User: The target is an OB domain-containing protein from Candidatus Lokiarchaeota: MSNHYAKQRIVKEITNDDERIQVTGYIKNRIDNENIMLDDKTGEVKVKLIKIDDFNFKENDLINVIGDLELQSNGEKVINADIIQDMNKLNFEYYQKLYKLKKEFDK

The starting minibinder is: SRKRKLRIAMEMIKLFKKIVGISNKDQEEAFKWLEKFSEKDPEKGFKVAVAIKEALIVGEVDRLAEVYEELTPEEKEGYAMAIFVLKNN

Modelled complex:
């Protein structure tokens, strides 16, 4: 793998050349047994759960998703998750501000 | 500029403190070390703080090892203590 750790992203900044990414957001809805829609307040992204054992989260839970970006044949970006973390105790507003500060530091 | 990078590093440490929540003196000392280090070297200080944040919040430890190799022996001592304190609280 050319990148051993996930790059932190907000949904609106995910690009086609991203490989392994980390996105934190709220579960908007369960699409089916294998898929959820995640909303981080900058956009929505579909997340595949096929590698996840015992997914016990529900709508409006705040979660961290780590996985590989897949580009579907129709151009849709989907995250093939292999790690899901409970982030309900996280102050999401402060966490998103940290993301902005990281970007400012780099440029 | 160095001053801009210092300001951003210090703001990041402030937000990091708010997310973690300081509940004991050891945590206070760890964050003071991060602040002092960032005052001396904003570039390294930022890298150190980001690496520790990623390990604590998302469990990503690979960046800890990468940063460790960039530090002087004295800096490694403070870094290891900060990691120990913050990971165990």
């Amino acid at each position: 793998m050319s990148n051993h750790y996930a790059k932190q992203r907000i949904v609106k900044e995910i690009t086609n050349d991203d490989e392994r990414i980390q996105v934190t957001g709220y579960i908007k809805n369960r699409i089916d047994n294998e898929n959820i829609m995640l909303d981080d307040k900058t956009g929505e992204v579909k997340v595949k759960l096929i590698k996840i054992d015992d997914f016990n989260f529900k709508e409006n839970d705040l979660i961290n998703v780590i996985g590989d970006l897949e580009l579907q044949s129709n151009g849709e970006k989907v995250i093939n998750a292999d790690i899901i973390q409970d982030m309900n105790k996280l102050n999401f507003e402060y966490y998103q501000k940290l993301y902005k500060l990281k970007k400012e530091f780099d440029k | 500029s160095r001053k801009r990078k210092l300001r951003i590093a210090m703001e990041m440490i402030k937000l990091f403190k708010k997310i973690v929540g300081i509940s004991n003196k050891d945590q206070e000392e760890a964050f003071k070390w991060l602040e002092k280090f960032s005052e001396k070297d904003p570039e390294k200080g930022f890298k150190v703080a980001v690496a520790i944040k990623e390990a604590l919040i998302v469990g990503e430890v690979d960046r800890l090892a990468e940063v460790y190799e960039e530090l002087t022996p004295e800096e490694k001592e403070g870094y290891a203590m900060a990691i120990f304190v913050l990971k165990n609280n």

Where do they meet?

Expert: Mainly along the target's C-terminal helix, where binder helices 1 and 3 cover Tyr94, Tyr95, Leu98, Leu101 and Phe105, flanked by charged Lys102 and Glu104. The end of binder helix 3 and the residues after it reach target Gln85 and Tyr5. All structures and binding effects here are predicted, not measured.

User: The first variant is Phe31Tyr with Val58Thr. Binder Phe31 has no steady target contact, and Val58's backbone hydrogen-bonds to target Gln85. What happens?

Expert: It is predicted to bind much more weakly, with no reliable pose. Threonine's hydroxyl may suit position 58 poorly, or Tyr31 may disturb the binder's fold.

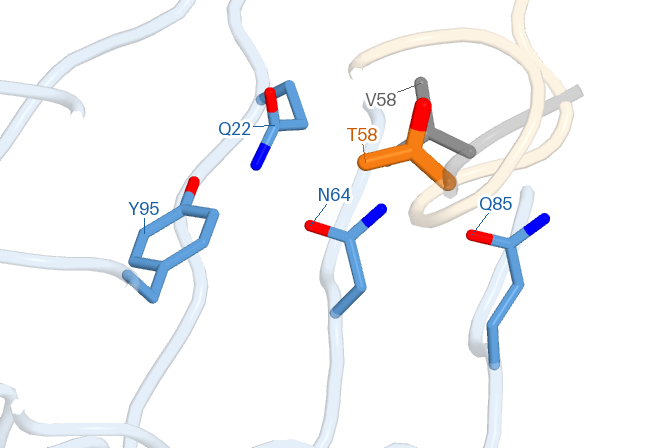
Val58Thr near target Gln85 and Tyr95, with the old side chain gray, the new one orange and target residues blue. These views use one predicted model apiece and draw its polar contacts as dashes; the discussion ignores those that don't recur across predictions.

User: What about Ile19Phe with Glu60Ala? Ile19 lies against target Tyr94 and Leu98, and Glu60 against target Tyr5.

Expert: The pair is predicted to be very damaging, leaving the placement uncertain. A phenyl ring may be too bulky at 19, though the shortened residue 60 could also matter.

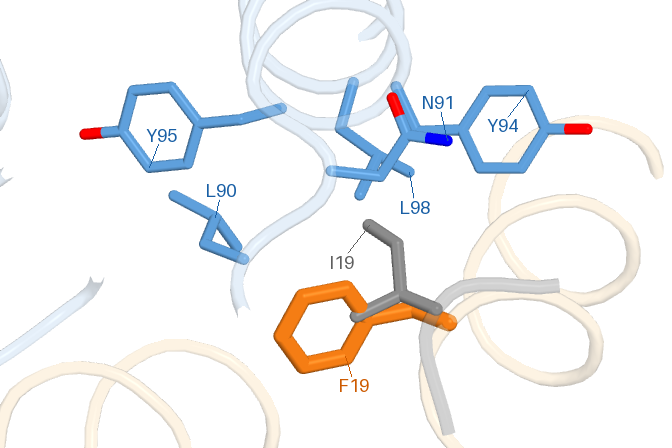
Ile19Phe beside target Tyr94 and Leu98.

User: Consider Ile8Val, Phe46Gly, Lys53Ser and Glu60Asp. On the target, Ile8 touches Leu101, Glu104 and Phe105; Phe46 touches Lys102 and Phe105; Lys53 meets Leu98; and Glu60 meets Tyr5.

Expert: These are predicted to improve binding and are carried forward. Val8 and Ser53 keep their partners, Gly46 only grazes target Phe105, and Asp60 has no steady contact. Binder Met12 gains target Leu101 and Phe105, while binder Val58 trades its hydrogen bond for packing on target Tyr95. Smaller side chains may let the helices settle closer.

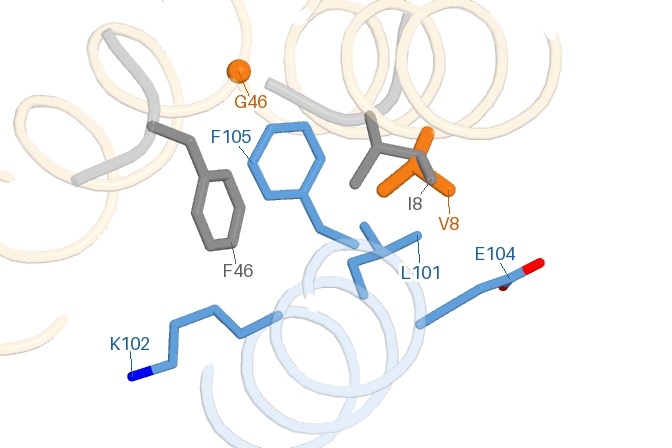
Ile8Val and Phe46Gly around target Leu101 and Phe105.

User: And Gly46Lys alone, where glycine just brushes target Phe105?

Expert: It is expected to be a weaker binder than the best design so far. Lys46 contacts target Phe105 and forms a salt bridge with Asp106, but binder Lys5 loses its hydrogen bond to the target backbone. A long side chain here may displace helix 1.

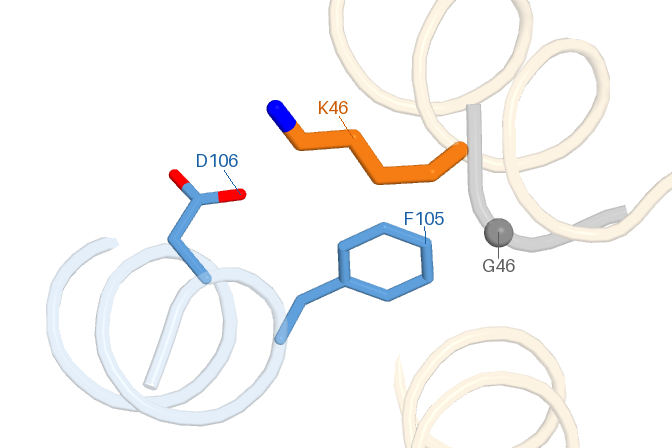
Gly46Lys with target Phe105 and Asp106.

User: How do Arg7Met and Ile19Val fare? Arg7 forms a salt bridge with target Glu104, and Ile19 rests on target Tyr94.

Expert: They are predicted to impair binding. Val19 still reaches target Tyr94, but uncharged Met7 has no steady partner, and binder Arg4 and Val8 also lose target Glu104. The salt bridge may help anchor this end.

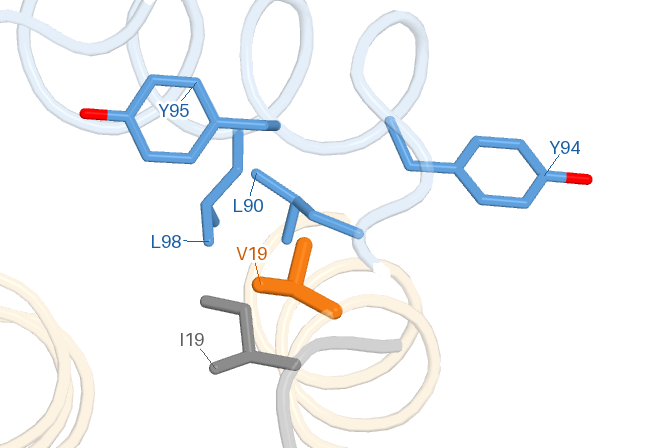
Ile19Val near target Tyr94 and Leu98.

User: What of Lys5Ala with Ser53Glu? Lys5 lies on target Phe105 and hydrogen-bonds to its backbone, while Ser53 touches target Leu98.

Expert: This variant is predicted to bind more weakly. Glu53 adds a salt bridge to target Lys102, but Ala5 loses contact, and binder Arg4's hydrogen bonds to the target backbone disappear. Loosening the grip on the target's tail probably outweighs the new pairing.

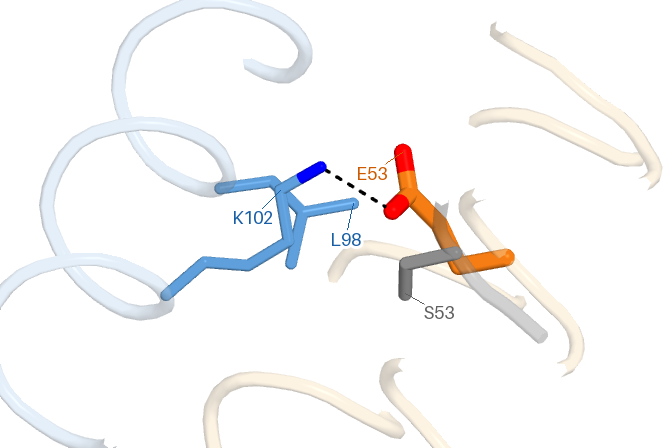
Ser53Glu with target Leu98 and Lys102.

User: Take Val8Asn, Lys18Val, Gly46Phe and Val50Tyr. On the target, Val8 contacts Leu101, Glu104 and Phe105, Lys18 sits near like-charged Lys97, Gly46 skims Phe105, and Val50 meets Lys102.

Expert: A far weaker binder is expected, without a dependable pose. Polar asparagine on a hydrophobic patch, plus two added rings, could outweigh any relief of charge repulsion.

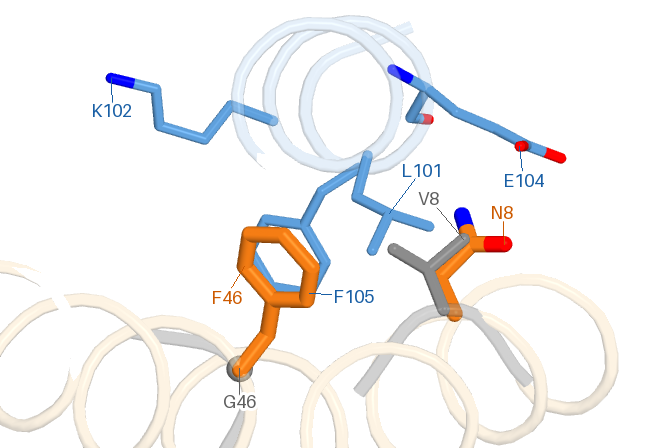
Val8Asn and Gly46Phe near target Leu101 and Phe105.

User: Suppose Met12Arg, Lys18Arg, Ile19Arg and Ser53Arg. Their respective target neighbors are Leu101 and Phe105, Lys97, Tyr94, and Leu98.

Expert: Binding is predicted to be severely impaired, and no clear arrangement emerges. Three added positive charges probably clash with a hydrophobic stripe already bordered by lysines.

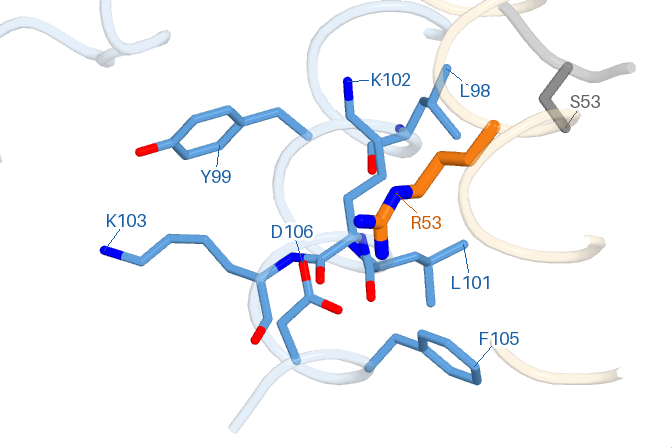
Ser53Arg near target Leu98 and Lys102.

User: And Met12Asp with Ser53Trp? Met12 covers target Leu101 and Phe105, and Ser53 touches target Leu98.

Expert: They are predicted to be highly damaging, with the docking unresolved. Burying a carboxylate is costly, and tryptophan may not fit the serine's space.

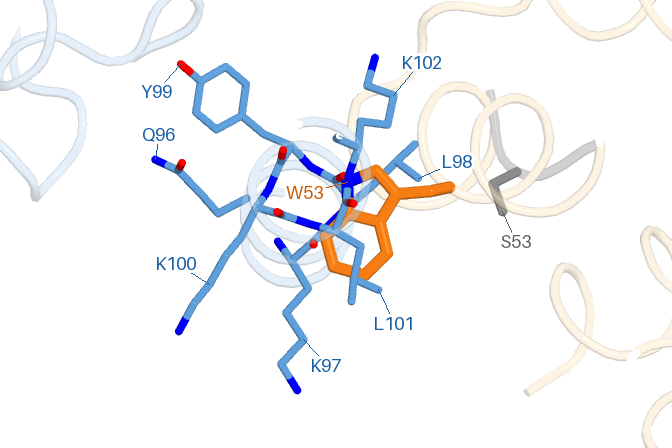
Ser53Trp beside target Leu98 and Leu101.

User: Next are Arg7Gly, Val8Met, Ile57Phe and Val58Met. On the target, Arg7 pairs with Glu104; Val8 touches Leu101, Glu104 and Phe105; Ile57 spans Tyr94, Tyr95 and Leu98; and Val58 meets Tyr95.

Expert: Weaker binding is predicted. Gly7 loses the salt bridge and Met8 loses target Leu101. Phe57 keeps only target Leu98, and Met58 shifts to target Gln8 and Gln22. The larger side chains apparently fit less well, abandoning both tyrosines.

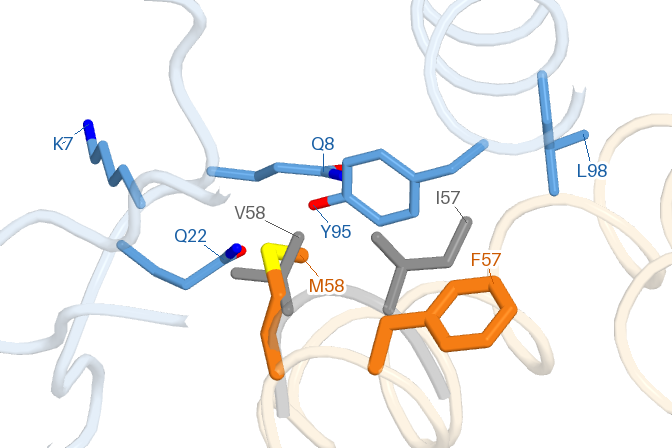
Ile57Phe and Val58Met among target Gln8, Gln22, Tyr95 and Leu98.

User: How about Val8Trp with Pro42Tyr? Val8 sits against target Leu101, Glu104 and Phe105, which Pro42 only grazes.

Expert: The variant is predicted to bind far more weakly and has no trustworthy pose. Two large rings may overcrowd the space around target Phe105.

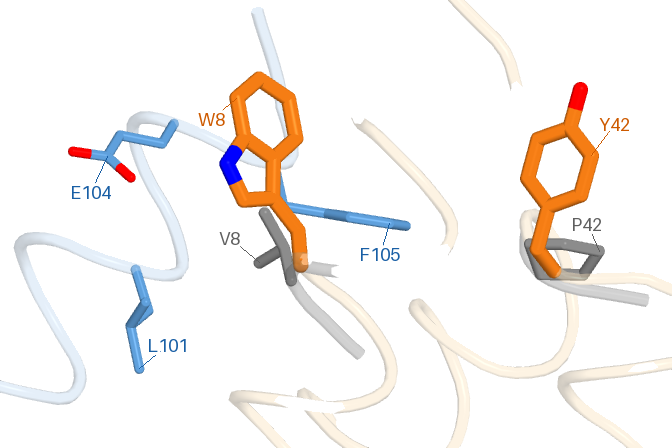
Val8Trp and Pro42Tyr around target Phe105.

User: What happens with Lys5Pro, Glu11Phe, Met12Asn and Val50Phe? On the target, Lys5 holds Phe105, Glu11 touches Leu101, Met12 touches both, and Val50 contacts Lys102.

Expert: They are predicted to impair binding greatly, leaving no convincing complex. Proline may distort helix 1 and asparagine removes hydrophobic surface, but the effects cannot be separated.

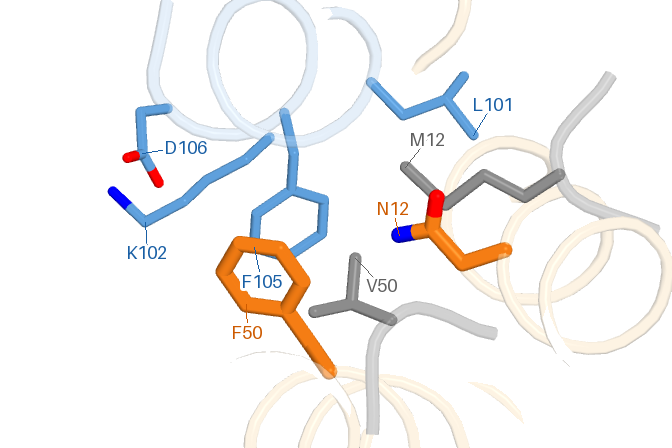
Met12Asn and Val50Phe near target Leu101, Lys102 and Phe105.

User: And Val8Ala, Leu15Met, Lys47Leu and Ser53Glu? On the target, Val8 contacts Leu101, Glu104 and Phe105; Leu15 contacts Tyr94, Lys97 and Leu98; Lys47 brushes Phe105; and Ser53 meets Leu98.

Expert: This is expected to be a much weaker binder, with its position undetermined. Alanine may underfill position 8, and flexible methionine may fit less snugly than leucine.

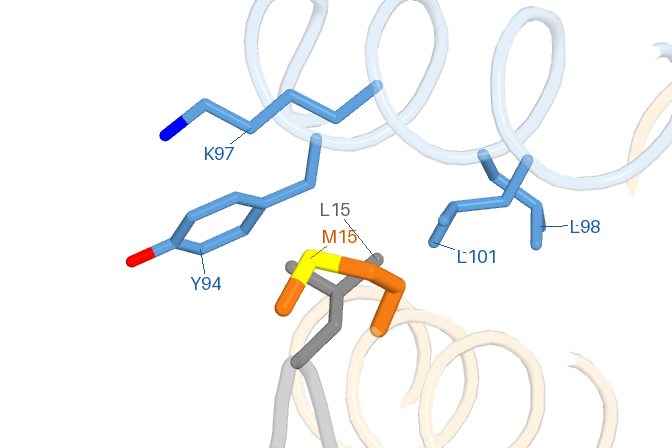
Leu15Met against target Tyr94, Lys97 and Leu98.

User: Consider Glu54Asp with Val58Leu. Glu54 forms a salt bridge with target Lys102, and Val58 rests on target Tyr95.

Expert: The pair is predicted to bind much more tightly and becomes the best design so far. Asp54 keeps the salt bridge. Leu58 retains target Tyr95, adds Gln22, and makes a backbone hydrogen bond to target Asn3. Leucine may fill this corner better, though the shorter acid could contribute too.

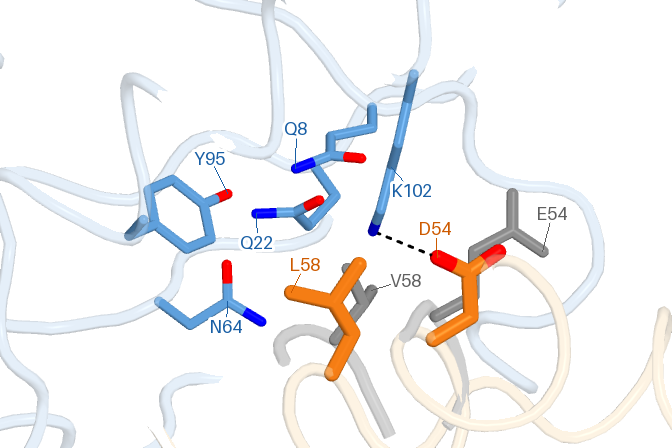
Val58Leu and Glu54Asp with target Gln22, Tyr95 and Lys102.

User: What about Lys5Ile, Met12Leu, Ile19Gln and Leu58Met? On the target, Lys5 holds Phe105; Met12 spans Leu98, Leu101, Lys102 and Phe105; Ile19 touches Tyr94 and Leu98; and Leu58 contacts Asn3, Gln22 and Tyr95.

Expert: A large loss of binding is predicted, and the model settles on no firm pose. Isoleucine cannot make lysine's side-chain hydrogen bond, and glutamine puts a polar group on hydrophobic partners; either might contribute.

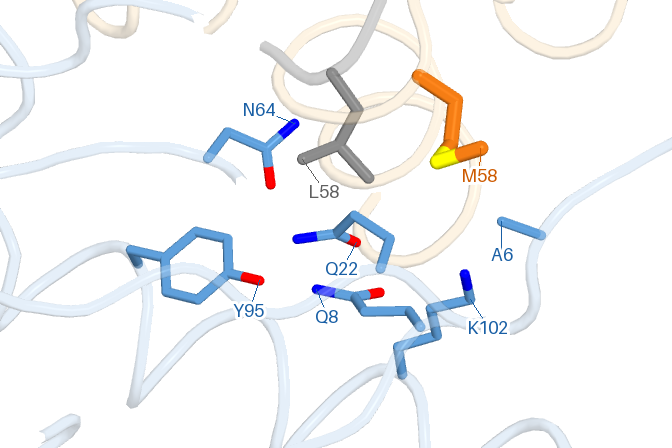
Leu58Met near target Gln8, Gln22 and Tyr95.

User: And Ser23Lys with Arg63Leu? Neither binder residue touches the target steadily.

Expert: They are predicted to be advantageous, and both are kept. Neither new side chain makes steady contact. Binder Asp60 gains a hydrogen bond to target Gln22 as Leu58 leaves it, so any effect seems indirect.

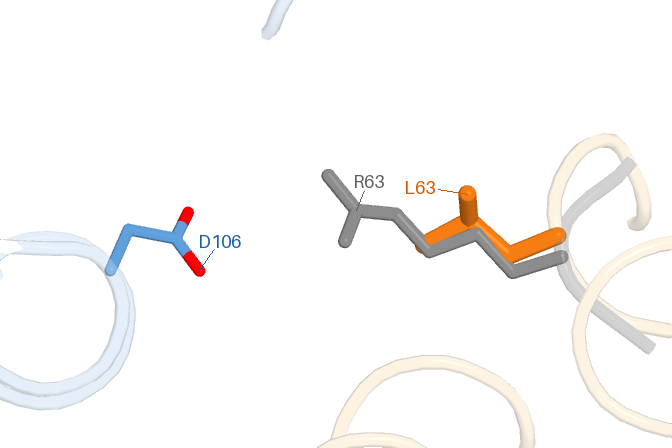
Arg63Leu, shown with target Asp106.

User: How do Glu43Trp and Leu58Ser fare? Glu43 skims target Phe105. Leu58 now lies against target Gln8 and Tyr95, its backbone hydrogen-bonding to target His4 and Gln85.

Expert: Much weaker binding is predicted. Trp43 still only skims, and Ser58 makes just glancing contacts, although binder Ser53 gains a hydrogen bond to target Lys102. Serine probably leaves leucine's space unfilled.

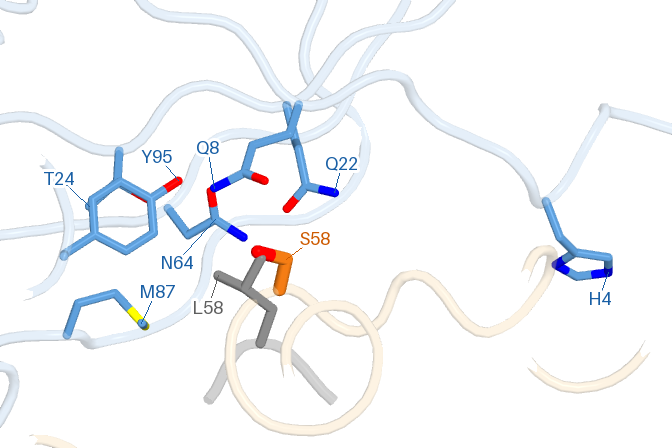
Leu58Ser among target Gln8, Gln22 and Tyr95.

User: What of Ile19Val with Asp60Ser? Ile19 touches target Tyr94, while Asp60 contacts target His4 and hydrogen-bonds to Gln22.

Expert: The combination is predicted to be strongly damaging. Val19 keeps its partner, but Ser60 loses both. Despite some new packing elsewhere, binder Lys5, Met12 and Leu15 each lose a contact. Losing the loop's anchor may shift the binder, though Val19 appears in both this and an earlier weakened variant.

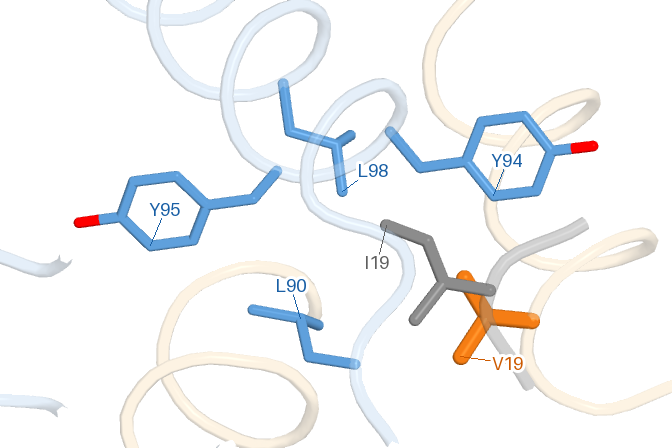
Ile19Val beside target Tyr94 and Leu98.

User: And Glu11Ala, where glutamate lies against target Leu101?

Expert: It is predicted to bind more tightly and is kept. Ala11 still touches target Leu101, and binder Asp62 gains contact with target His4. Alanine favors helices and removes a charge beside leucine, either of which may help.

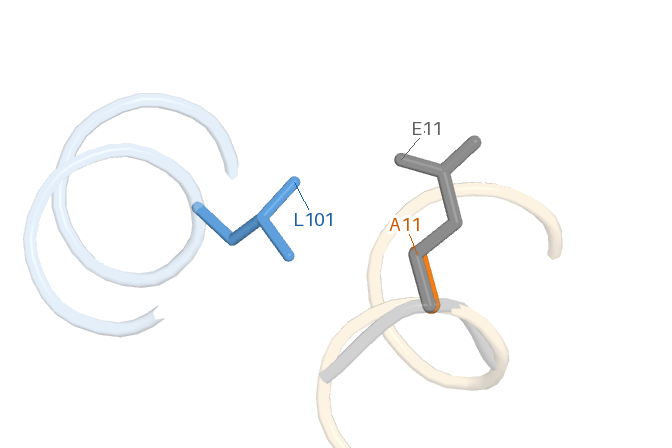
Glu11Ala with target Leu101.

User: Which design is best overall?

Expert: That last variant, which is predicted to bind much more tightly than the start. It carries Ile8Val, Glu11Ala, Ser23Lys, Phe46Gly, Lys53Ser, Glu54Asp, Val58Leu, Glu60Asp and Arg63Leu.

Its sequence is: SRKRKLRVAMAMIKLFKKIVGIKNKDQEEAFKWLEKFSEKDPEKGGKVAVAISDALILGDVDLLAEVYEELTPEEKEGYAMAIFVLKNN

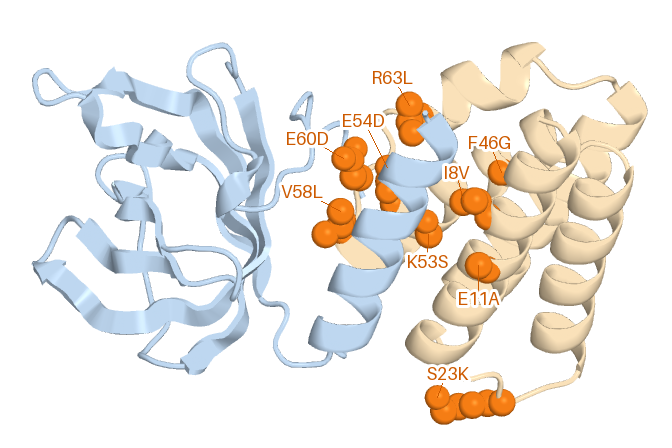
The final complex, target pale blue and binder pale orange, with substituted side chains as orange spheres.

User: What does this target want from a binder?

Expert: The predictions favor a compact hydrophobic face, with binder Val8, Ala11, Met12, Leu15 and Ile19 along target Tyr94, Leu98, Leu101 and Phe105, and binder Ile57 and Leu58 on target Tyr95.

Around it, they favor polar anchors. Basic binder residues at 4, 5 and 7 hold target Glu104 and the nearby backbone, binder Asp54 pairs with target Lys102, and binder Asp60 bonds to target Gln22, with its loop lying along the target's N-terminus.

They disfavor large rings at binder positions 8, 19, 50 and 53, charged or polar groups at 12 and 19, and small polar residues at 58. Most of these were changed in groups, so individual blame is uncertain. Only two preferences rest on single substitutions: alanine over glutamate at 11, and glycine over lysine at 46, despite the extra salt bridge lysine offers.